Side-chain requirements for a nanobody against a DUF4240 protein

The target is a DUF4240 domain-containing protein from Pseudomonadota; the sequence used may be a single domain of it. Its binding site combines helices and loops from the middle of the chain and the C-terminal region. The binder is a 113-residue nanobody, and both chains are numbered sequentially, without an antibody numbering scheme.

Target sequence: MKENEFWGIIDRSNDQDDFEKEILEYLCTLSTNSIIQFQNEFLSVMSCAHQFRLLEANFIISSYVSDDVFYSFRAWLISKGSEKYSKALEDPETIAEWLKTDEVENIYYSKISQLAETAFLANGENADNFFESIIYPEDPRMVIKWPESKEEFRRKYPKLVSKYWNQKLINELH

Starting nanobody: QVQLQESGGGLVQPGGSLRLSCAASGTILLILTMGWYRQAPGKERELVASIELFGETDYAESVEGRFTISRDNVKNTLYLQMNSLKPEDTAMYYCRDEYSGSWGQGTQVTVSS

Here is the predicted structure of the unmutated complex.
């Protein structure tokens, strides 16, 4: 499966209310080899998003990052389609143009990273065969040098900081 | 999930001091707000102090002026310096990542003569 075919699947379903269900149903119609190829391309696209600027954006949006949080954030960004993904890689500030503040929690509910495994198992295969068939790309090296103040974050990402920085409710700190 | 490990608790006399530590582990780790909580037997867990990434702090009135929260963002370590300890400070002390809601296992502080 080529990258354009991968995005064809994502972009076709992206306009629907329950698009992850639509993707899953489509994947269940594919051969087990095609399901594996979809997962391999997903992981390749994930590796391309392994960038410090997106990690900084993730922190501003969510107030916390870890390896798992950043994995989930990148997976969710892929689920938003090729246009939003590509624009965010070029300029993470573009995320502020469409992500609503009340939807930030939804980032971590995305199941896009699990859909290929679910479809593979639904074809009567076992999980060991799935994981043995996956090609895990090497992530690009990322130099982590966090901004040293809120003002540095604001200078780099004025739209993201204005919209998302420290949006936790005060009563949660009590 | 971030893993949190408290240390530095113990038995101390009234008026004494303790320094609690909380080590946070992870390869990619940055947390905007961290806090210390405490729970005495039969009571609800209560916020003691919180600190934001760049040093803004907030304290419960019962500990203000006696306790100091601090953090080391290079080591991903949270501290609570507790001075002028009182028997009322006796509790299990927990650190928390305020975003993820992760808790440490706790460290016991006992203040008695």
């Amino acid at each position: 499966m080529k990258e354009n075919e991968f995005w064809g699947i994502i972009d076709r379903s992206n306009d629907q209310d329950d698009f992850e269900k639509e993707i899953l149903e489509y994947l269940c119609t594919l051969s087990t080899n095609s399901i594996i190829q979809f997962q391999n391309e997903f992981l390749s696209v994930m590796s391309c998003a392994h960038q410090f600027r997106l990690l900084e954006a993730n922190f501003i949006i969510s107030s916390y990052v870890s390896d798992d949080v950043f994995y989930s954030f990148r997976a969710w960004l892929i689920s938003k389609g090729s246009e939003k993904y590509s624009k965010a890689l070029e300029d993470p500030e573009t995320i502020a143009e469409w992500l609503k503040t009340d939807e930030v929690e939804n980032i971590y509910y995305s199941k896009i990273s699990q859909l290929a495994e679910t479809a593979f198992l639904a074809n009567g295969e076992n999980a060991d065969n799935f994981f043995e068939s996956i090609i895990y790309p090497e992530d690009p090296r990322m130099v982590i040098k966090w901004p040293e103040s809120k003002e540095e974050f604001r200078r780099k990402y004025p739209k993201l900081v204005s919209k998302y920085w420290n949006q936790k409710l005060i009563n949660e700190l009590h | 999930q971030v893993q949190l490990q408290e240390s530095g608790g113990g038995l101390v006399q009234p008026g004494g001091s303790l320094r609690l530590s909380c080590a946070a582990s992870g390869t990619i780790l940055l947390i905007l707000t961290m806090g210390w909580y405490r729970q005495a037997p039969g009571k609800e867990r209560e916020l003691v102090a919180s600190i934001e990434l760049f040093g803004e702090t907030d304290y419960a009135e019962s500990v203000e002026g006696r306790f100091t929260i601090s953090r080391d963002n290079v080591k991903n370590t949270l501290y609570l310096q507790m001075n002028s300890l009182k028997p009322e400070d006796t509790a299990m002390y927990y650190c928390r990542d305020e975003y993820s809601g992760s808790w440490g296992q706790g460290t016991q502080v006992t203040v008695s003569s």

All structures and outcomes are computed: a prediction model's score for the interface, rather than an experiment, decides each verdict.

In the starting model, the binder's CDR1 follows the target segment from Ser63 to Asp67, CDR2 reaches toward Phe153 and Trp165, and CDR3 lies beside Tyr64. Each mutant is made from, and compared with, the best design so far, called the baseline.

1. L32W edits CDR1, where Leu32 packs against the target's Phe59, Ser63, Trp165 and Asn166 and shares a backbone hydrogen bond with Ser63. The edit is predicted to diminish binding sharply. The mutant cannot be placed on the target with confidence, so its contacts are unknown, but the rigid indole is probably too bulky for a space already bordered by aromatic rings.

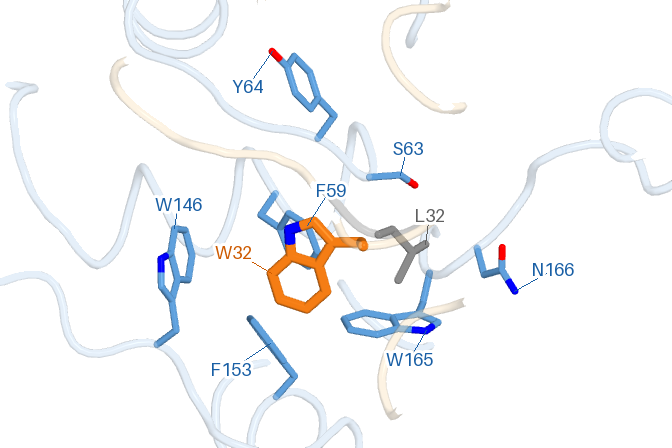
L32W laid onto the earlier pose near Phe59, Ser63 and Trp165, with the old side chain gray, the new one orange and target residues blue. In every panel, a dashed line is a polar contact in that particular model; the description keeps to bonds found in a majority of the models.

2. F54K replaces Phe54 of CDR2, which rests against the target's Glu148, Ser149, Lys150, Phe153 and Trp165. By the score, the mutant is inferior. No reliable pose emerges. Lysine might suit Glu148, but it probably cannot replace a ring's broad contact with Phe153 and Trp165.

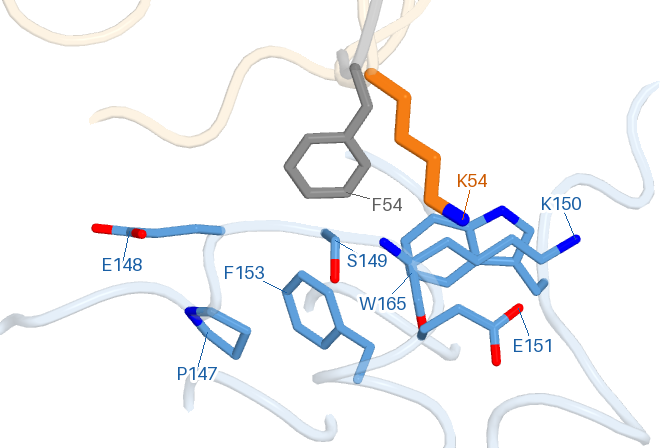
F54K laid onto the earlier pose, with the target's Glu148, Lys150, Phe153 and Trp165.

3. L53I exchanges CDR2's Leu53, which touches the target's Phe59, for its isomer. This is predicted to diminish binding, and the binding geometry becomes uncertain. Since both residues are hydrophobic and equal in size, shape is the likely cause: isoleucine branches nearer the backbone and may meet the ring less well.

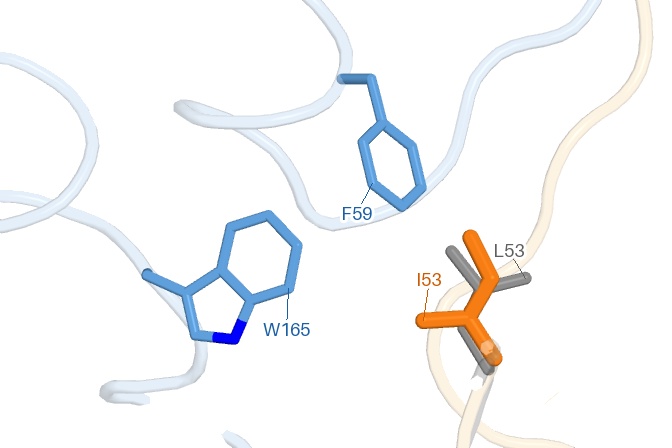
L53I beside the target's Phe59 and Trp165.

4. L30E alters Leu30 in CDR1, whose side chain contacts the target's Phe59 and Trp146 while its backbone bonds to that of Val65. The mutant is far inferior by the score, and the model finds no dependable placement. The edit presumably removes hydrophobic packing, with the added cost of bringing a charge between aromatic residues.

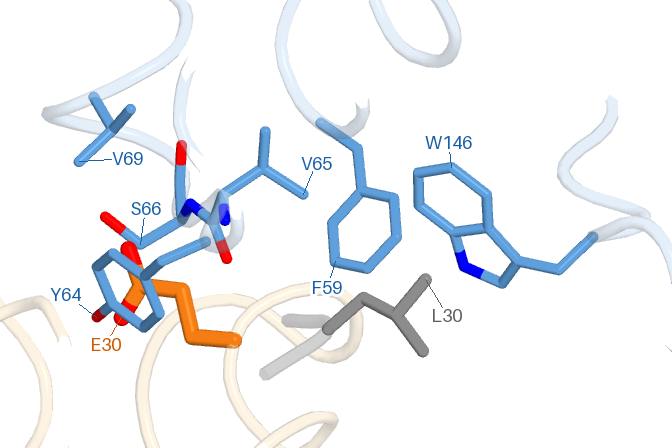
L30E laid onto the earlier pose, near the target's Phe59, Val65 and Trp146.

5. F54S puts serine in place of the CDR2 ring that lies against the target's Glu148 to Lys150, Phe153 and Trp165. Predicted binding diminishes greatly, and the complex has no well-defined arrangement. So short and polar a side chain would probably leave most of this patch uncovered.

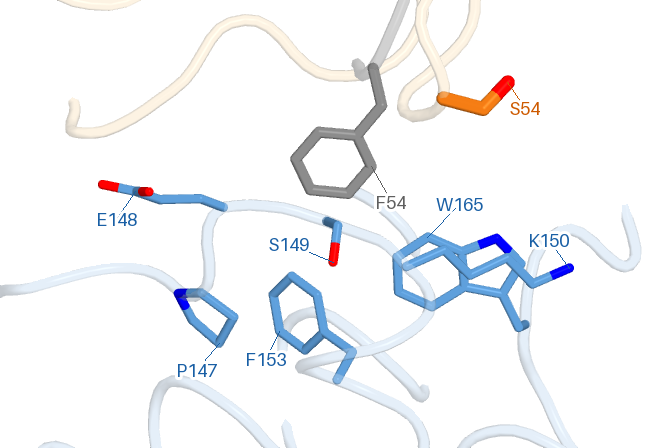
F54S laid onto the earlier pose, with the target's Ser149, Phe153 and Trp165.

6. F54I offers an aliphatic substitute for the same ring and its contacts around the target's Phe153 and Trp165. The score places it far below the baseline, again without a trustworthy pose. Hydrophobicity alone therefore seems insufficient; the patch appears to need the reach and flat face of phenylalanine.

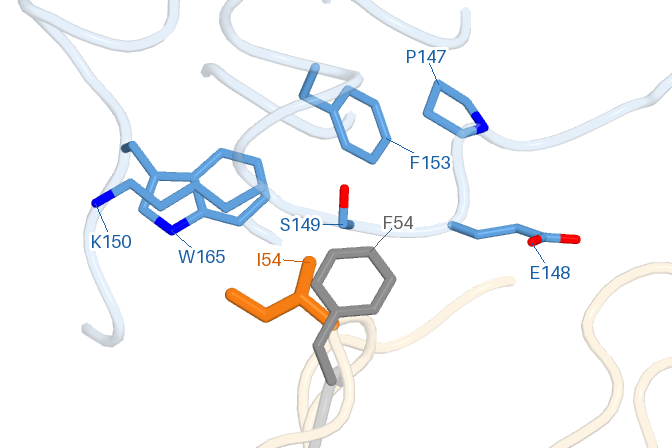
F54I near the target's Lys150, Phe153 and Trp165.

7. S100Y enlarges Ser100 of CDR3, which touches the target's Tyr64. Predicted binding is essentially unchanged. Tyr100 also contacts Tyr64 and finds no further partner, which suggests that the position has room for a ring but little use for one. The baseline keeps serine.

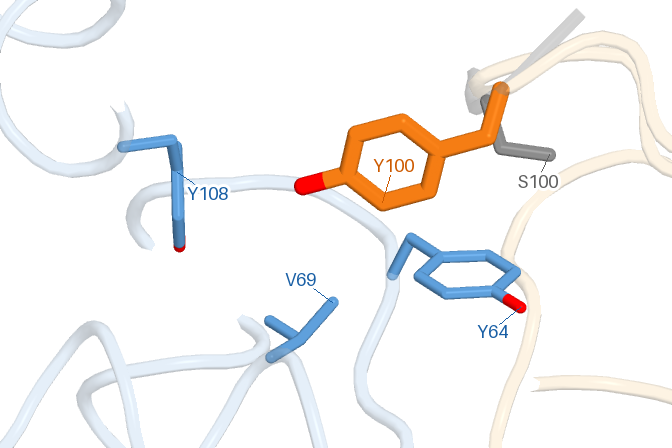
S100Y with the target's Tyr64, Val69 and Tyr108.

8. D97F changes Asp97, another CDR3 residue lying against the target's Tyr64. The edit is predicted to boost binding, and the mutant becomes the baseline. Phe97 keeps the same partner, while the binder's Thr27 gains contact with the target's Asp67. A phenyl ring is plausibly a better neighbor for tyrosine than a carboxylate, which is costly to shield from water.

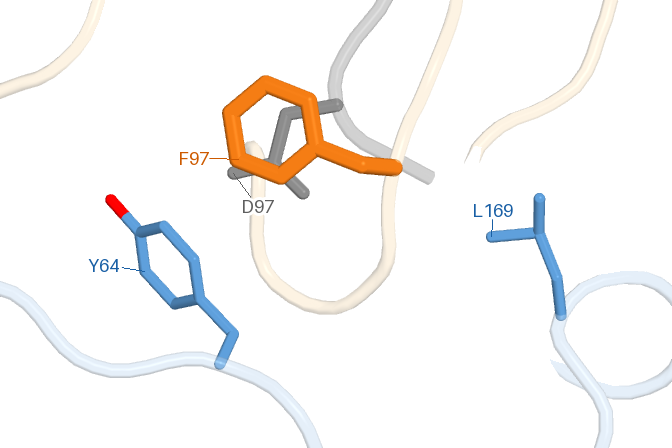
D97F with the target's Tyr64 and Leu169.

9. E56D shortens Glu56 in CDR2, which has no persistent contact with the target. The score barely moves, and the edit is not retained. Asp56 likewise has no partner, so a change that conserves charge probably matters little. Elsewhere, the binder's Thr33 meets the target's Ile170 and its Tyr99 meets Ser63, without evident benefit.

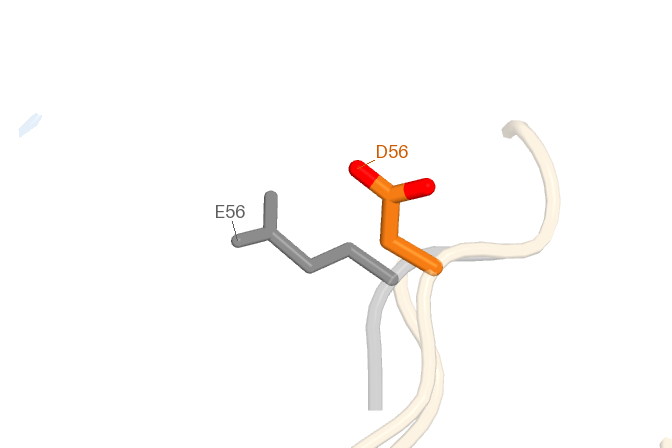
E56D, with no target residue near enough to be drawn.

10. I28L edits Ile28 of CDR1, which in the current baseline only grazes the target's Tyr64, Val65 and Ser66. The mutant is superior by the score and is carried forward. Leu28 packs against the target's Ser66, Asp67, Met142 and Ile144, while the binder's Leu29 gives up its contacts with Leu55 and Val65, including a backbone hydrogen bond to the latter. The loop appears to resettle, with leucine's more distant branch reaching a hydrophobic patch.

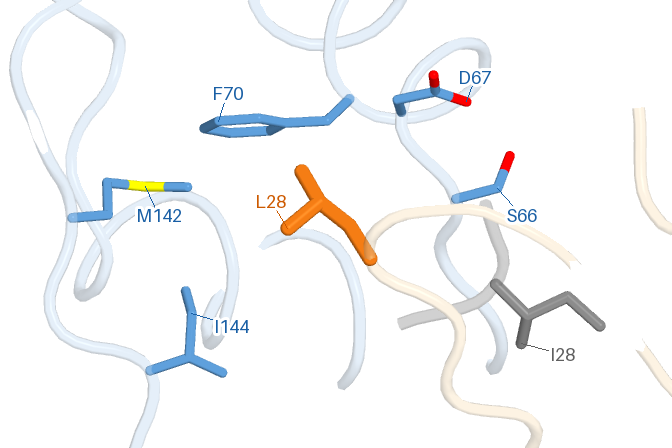
I28L with the old binder laid onto the new pose, near the target's Ser66, Asp67, Met142 and Ile144.

11. E52I replaces CDR2's Glu52, now hydrogen-bonded to the target's Trp165. The mutant scores about level with the baseline and is set aside. Ile52 rests on the target's Gln167, and the binder's Asp58 gains contact with Leu169, but Phe54 loses its contact with Trp165. These gains and losses may simply cancel.

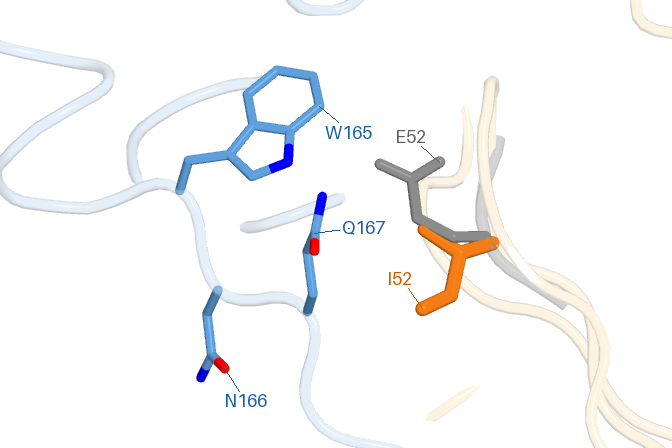
E52I beside the target's Trp165, Asn166 and Gln167.

12. L53D introduces an acid where Leu53 of CDR2 contacts the target's Phe59. It is predicted to diminish binding severely. Asp53 makes no lasting contact, and although the binder's Glu52 gains a hydrogen bond to the target's Gln167, framework Tyr37 loses one to the backbone of Ile170. Together with L53I, this suggests that Phe59 needs a partner that is both nonpolar and suitably shaped.

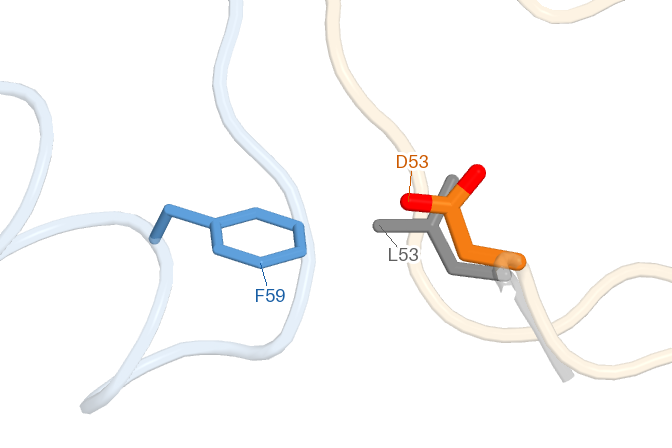
L53D beside the target's Phe59.

13. L30G removes the CDR1 side chain that packs against the target's Phe59 and Trp146, at a position whose backbone pairs with Val65. By the score, the result is greatly inferior. Gly30 preserves the backbone hydrogen bond but loses both aromatic contacts. As with L30E, the missing hydrophobic packing is the likely cause, though glycine may also loosen the loop.

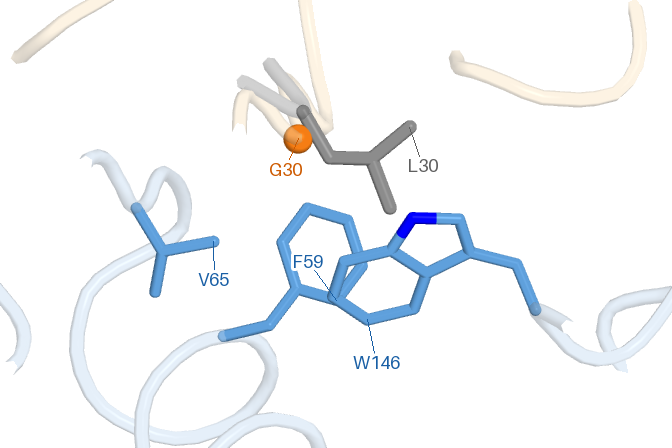
L30G with the target's Phe59, Val65 and Trp146.

14. M34W and F54Q are made together. Met34 in CDR1 scarcely reaches the target's Ile170, whereas Phe54 in CDR2 covers Glu148 to Lys150, Phe153 and Trp165. The pair is predicted to diminish binding, and neither edit is kept. Trp34 only brushes Leu169; Gln54 touches Ser149 and bonds to the backbone of Lys150, but leaves both aromatic partners. CDR1 also shifts: Leu32 and Thr33 gain contacts with the target's Gln167, Thr27 trades packing on Asp67 for a hydrogen bond, and Ile31 leaves Tyr64. Loss of the ring would agree with the other mutants at position 54, although an effect of Trp34 cannot be excluded.

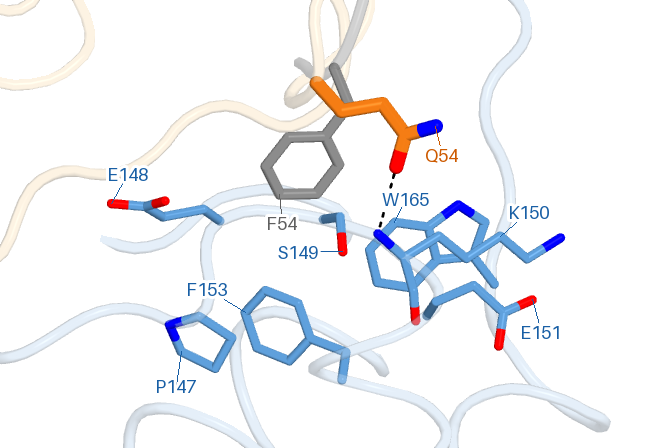
F54Q near the target's Ser149, Lys150, Phe153 and Trp165.

15. L32M alters CDR1's Leu32, which in this baseline contacts the target's Phe59, Ser63 and Trp165 and pairs with the Ser63 backbone. Predicted binding holds roughly steady, so leucine stays. Met32 retains all these interactions and also touches Asn166. A flexible side chain of about leucine's size seems to fit where tryptophan does not.

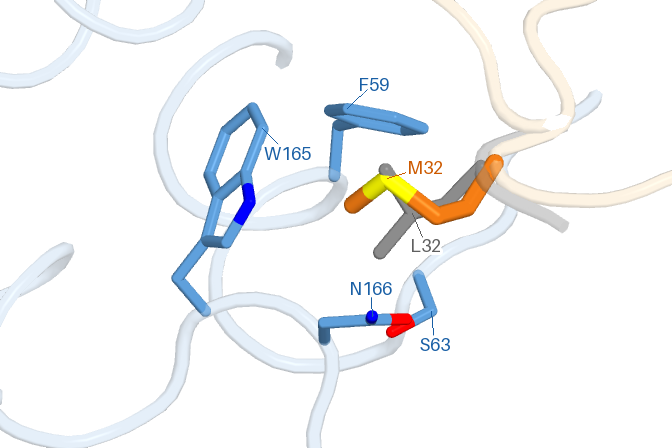
L32M among the target's Phe59, Ser63, Trp165 and Asn166.

16. T27N and E98Y combine edits in CDR1 and CDR3. Thr27 packs against the target's Asp67 and shares a backbone hydrogen bond with it, while Glu98 only skims Lys168 to Ile170, Glu172 and Leu173. Together they are predicted to boost binding, and both enter the baseline. Asn27 keeps threonine's interactions and adds a hydrogen bond to Asp67. Tyr98 packs against Leu169, Ile170, Glu172 and Leu173, a largely hydrophobic helical surface that plausibly prefers a ring to an acid. The binder's Leu32 and Thr33 also engage Gln167, while Leu28 loses Met142. Neither edit is tested alone, so the credit cannot be divided.

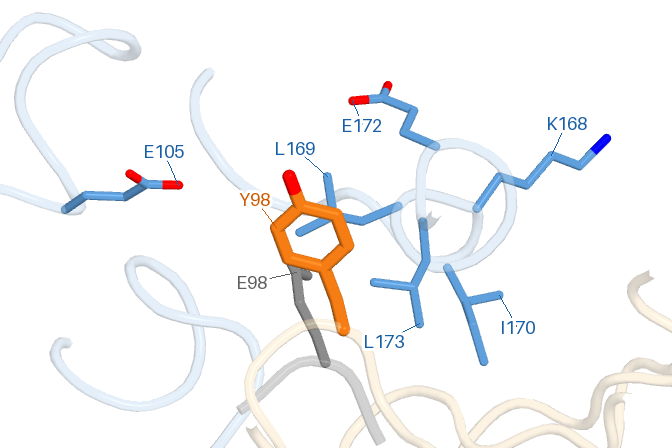
E98Y beside the target's Leu169, Ile170, Glu172 and Leu173.

The best design overall carries T27N, I28L, D97F and E98Y. It is far superior to the starting nanobody by the score, and its interface is predicted with confidence.

Final nanobody: QVQLQESGGGLVQPGGSLRLSCAASGNLLLILTMGWYRQAPGKERELVASIELFGETDYAESVEGRFTISRDNVKNTLYLQMNSLKPEDTAMYYCRFYYSGSWGQGTQVTVSS

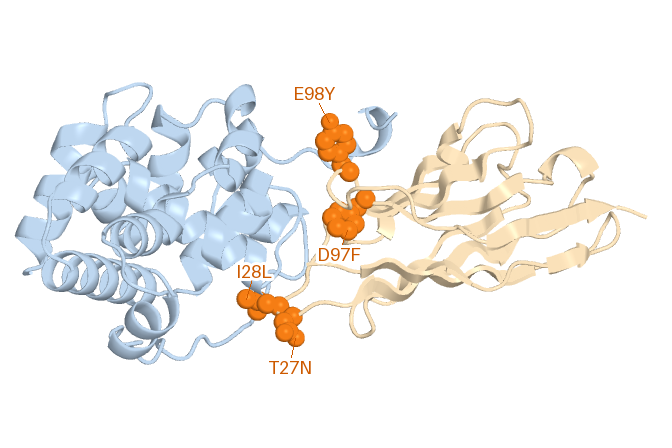
The whole final complex, with the target pale blue, the binder pale orange and side chains that differ from the start as orange spheres.

For this target, the predictions favor a binder that pairs its CDR1 backbone with Ser63, Val65 and Asp67 and covers the nearby aromatic residues with well-fitted hydrophobic side chains. Binder positions 30, 32, 53 and 54 appear to carry the core. Leucine is favored at 30 and 53 against the target's Phe59, leucine or methionine at 32, and phenylalanine at 54 against Phe153 and Trp165.

Around that core, the predictions favor leucine at 28 toward the target's Ile144 and phenylalanine at 97 against Tyr64. Asparagine at 27 by Asp67 and tyrosine at 98 on the C-terminal helix are supported as a pair. Framework residues Tyr37, Leu47 and Trp103 also contact that helix, though they remain untested, and positions 52, 56 and 100 tolerate the substitutions tried. The changes to avoid are an acid at 30 or 53, glycine at 30, tryptophan at 32, isoleucine at 53, and loss of the ring at 54.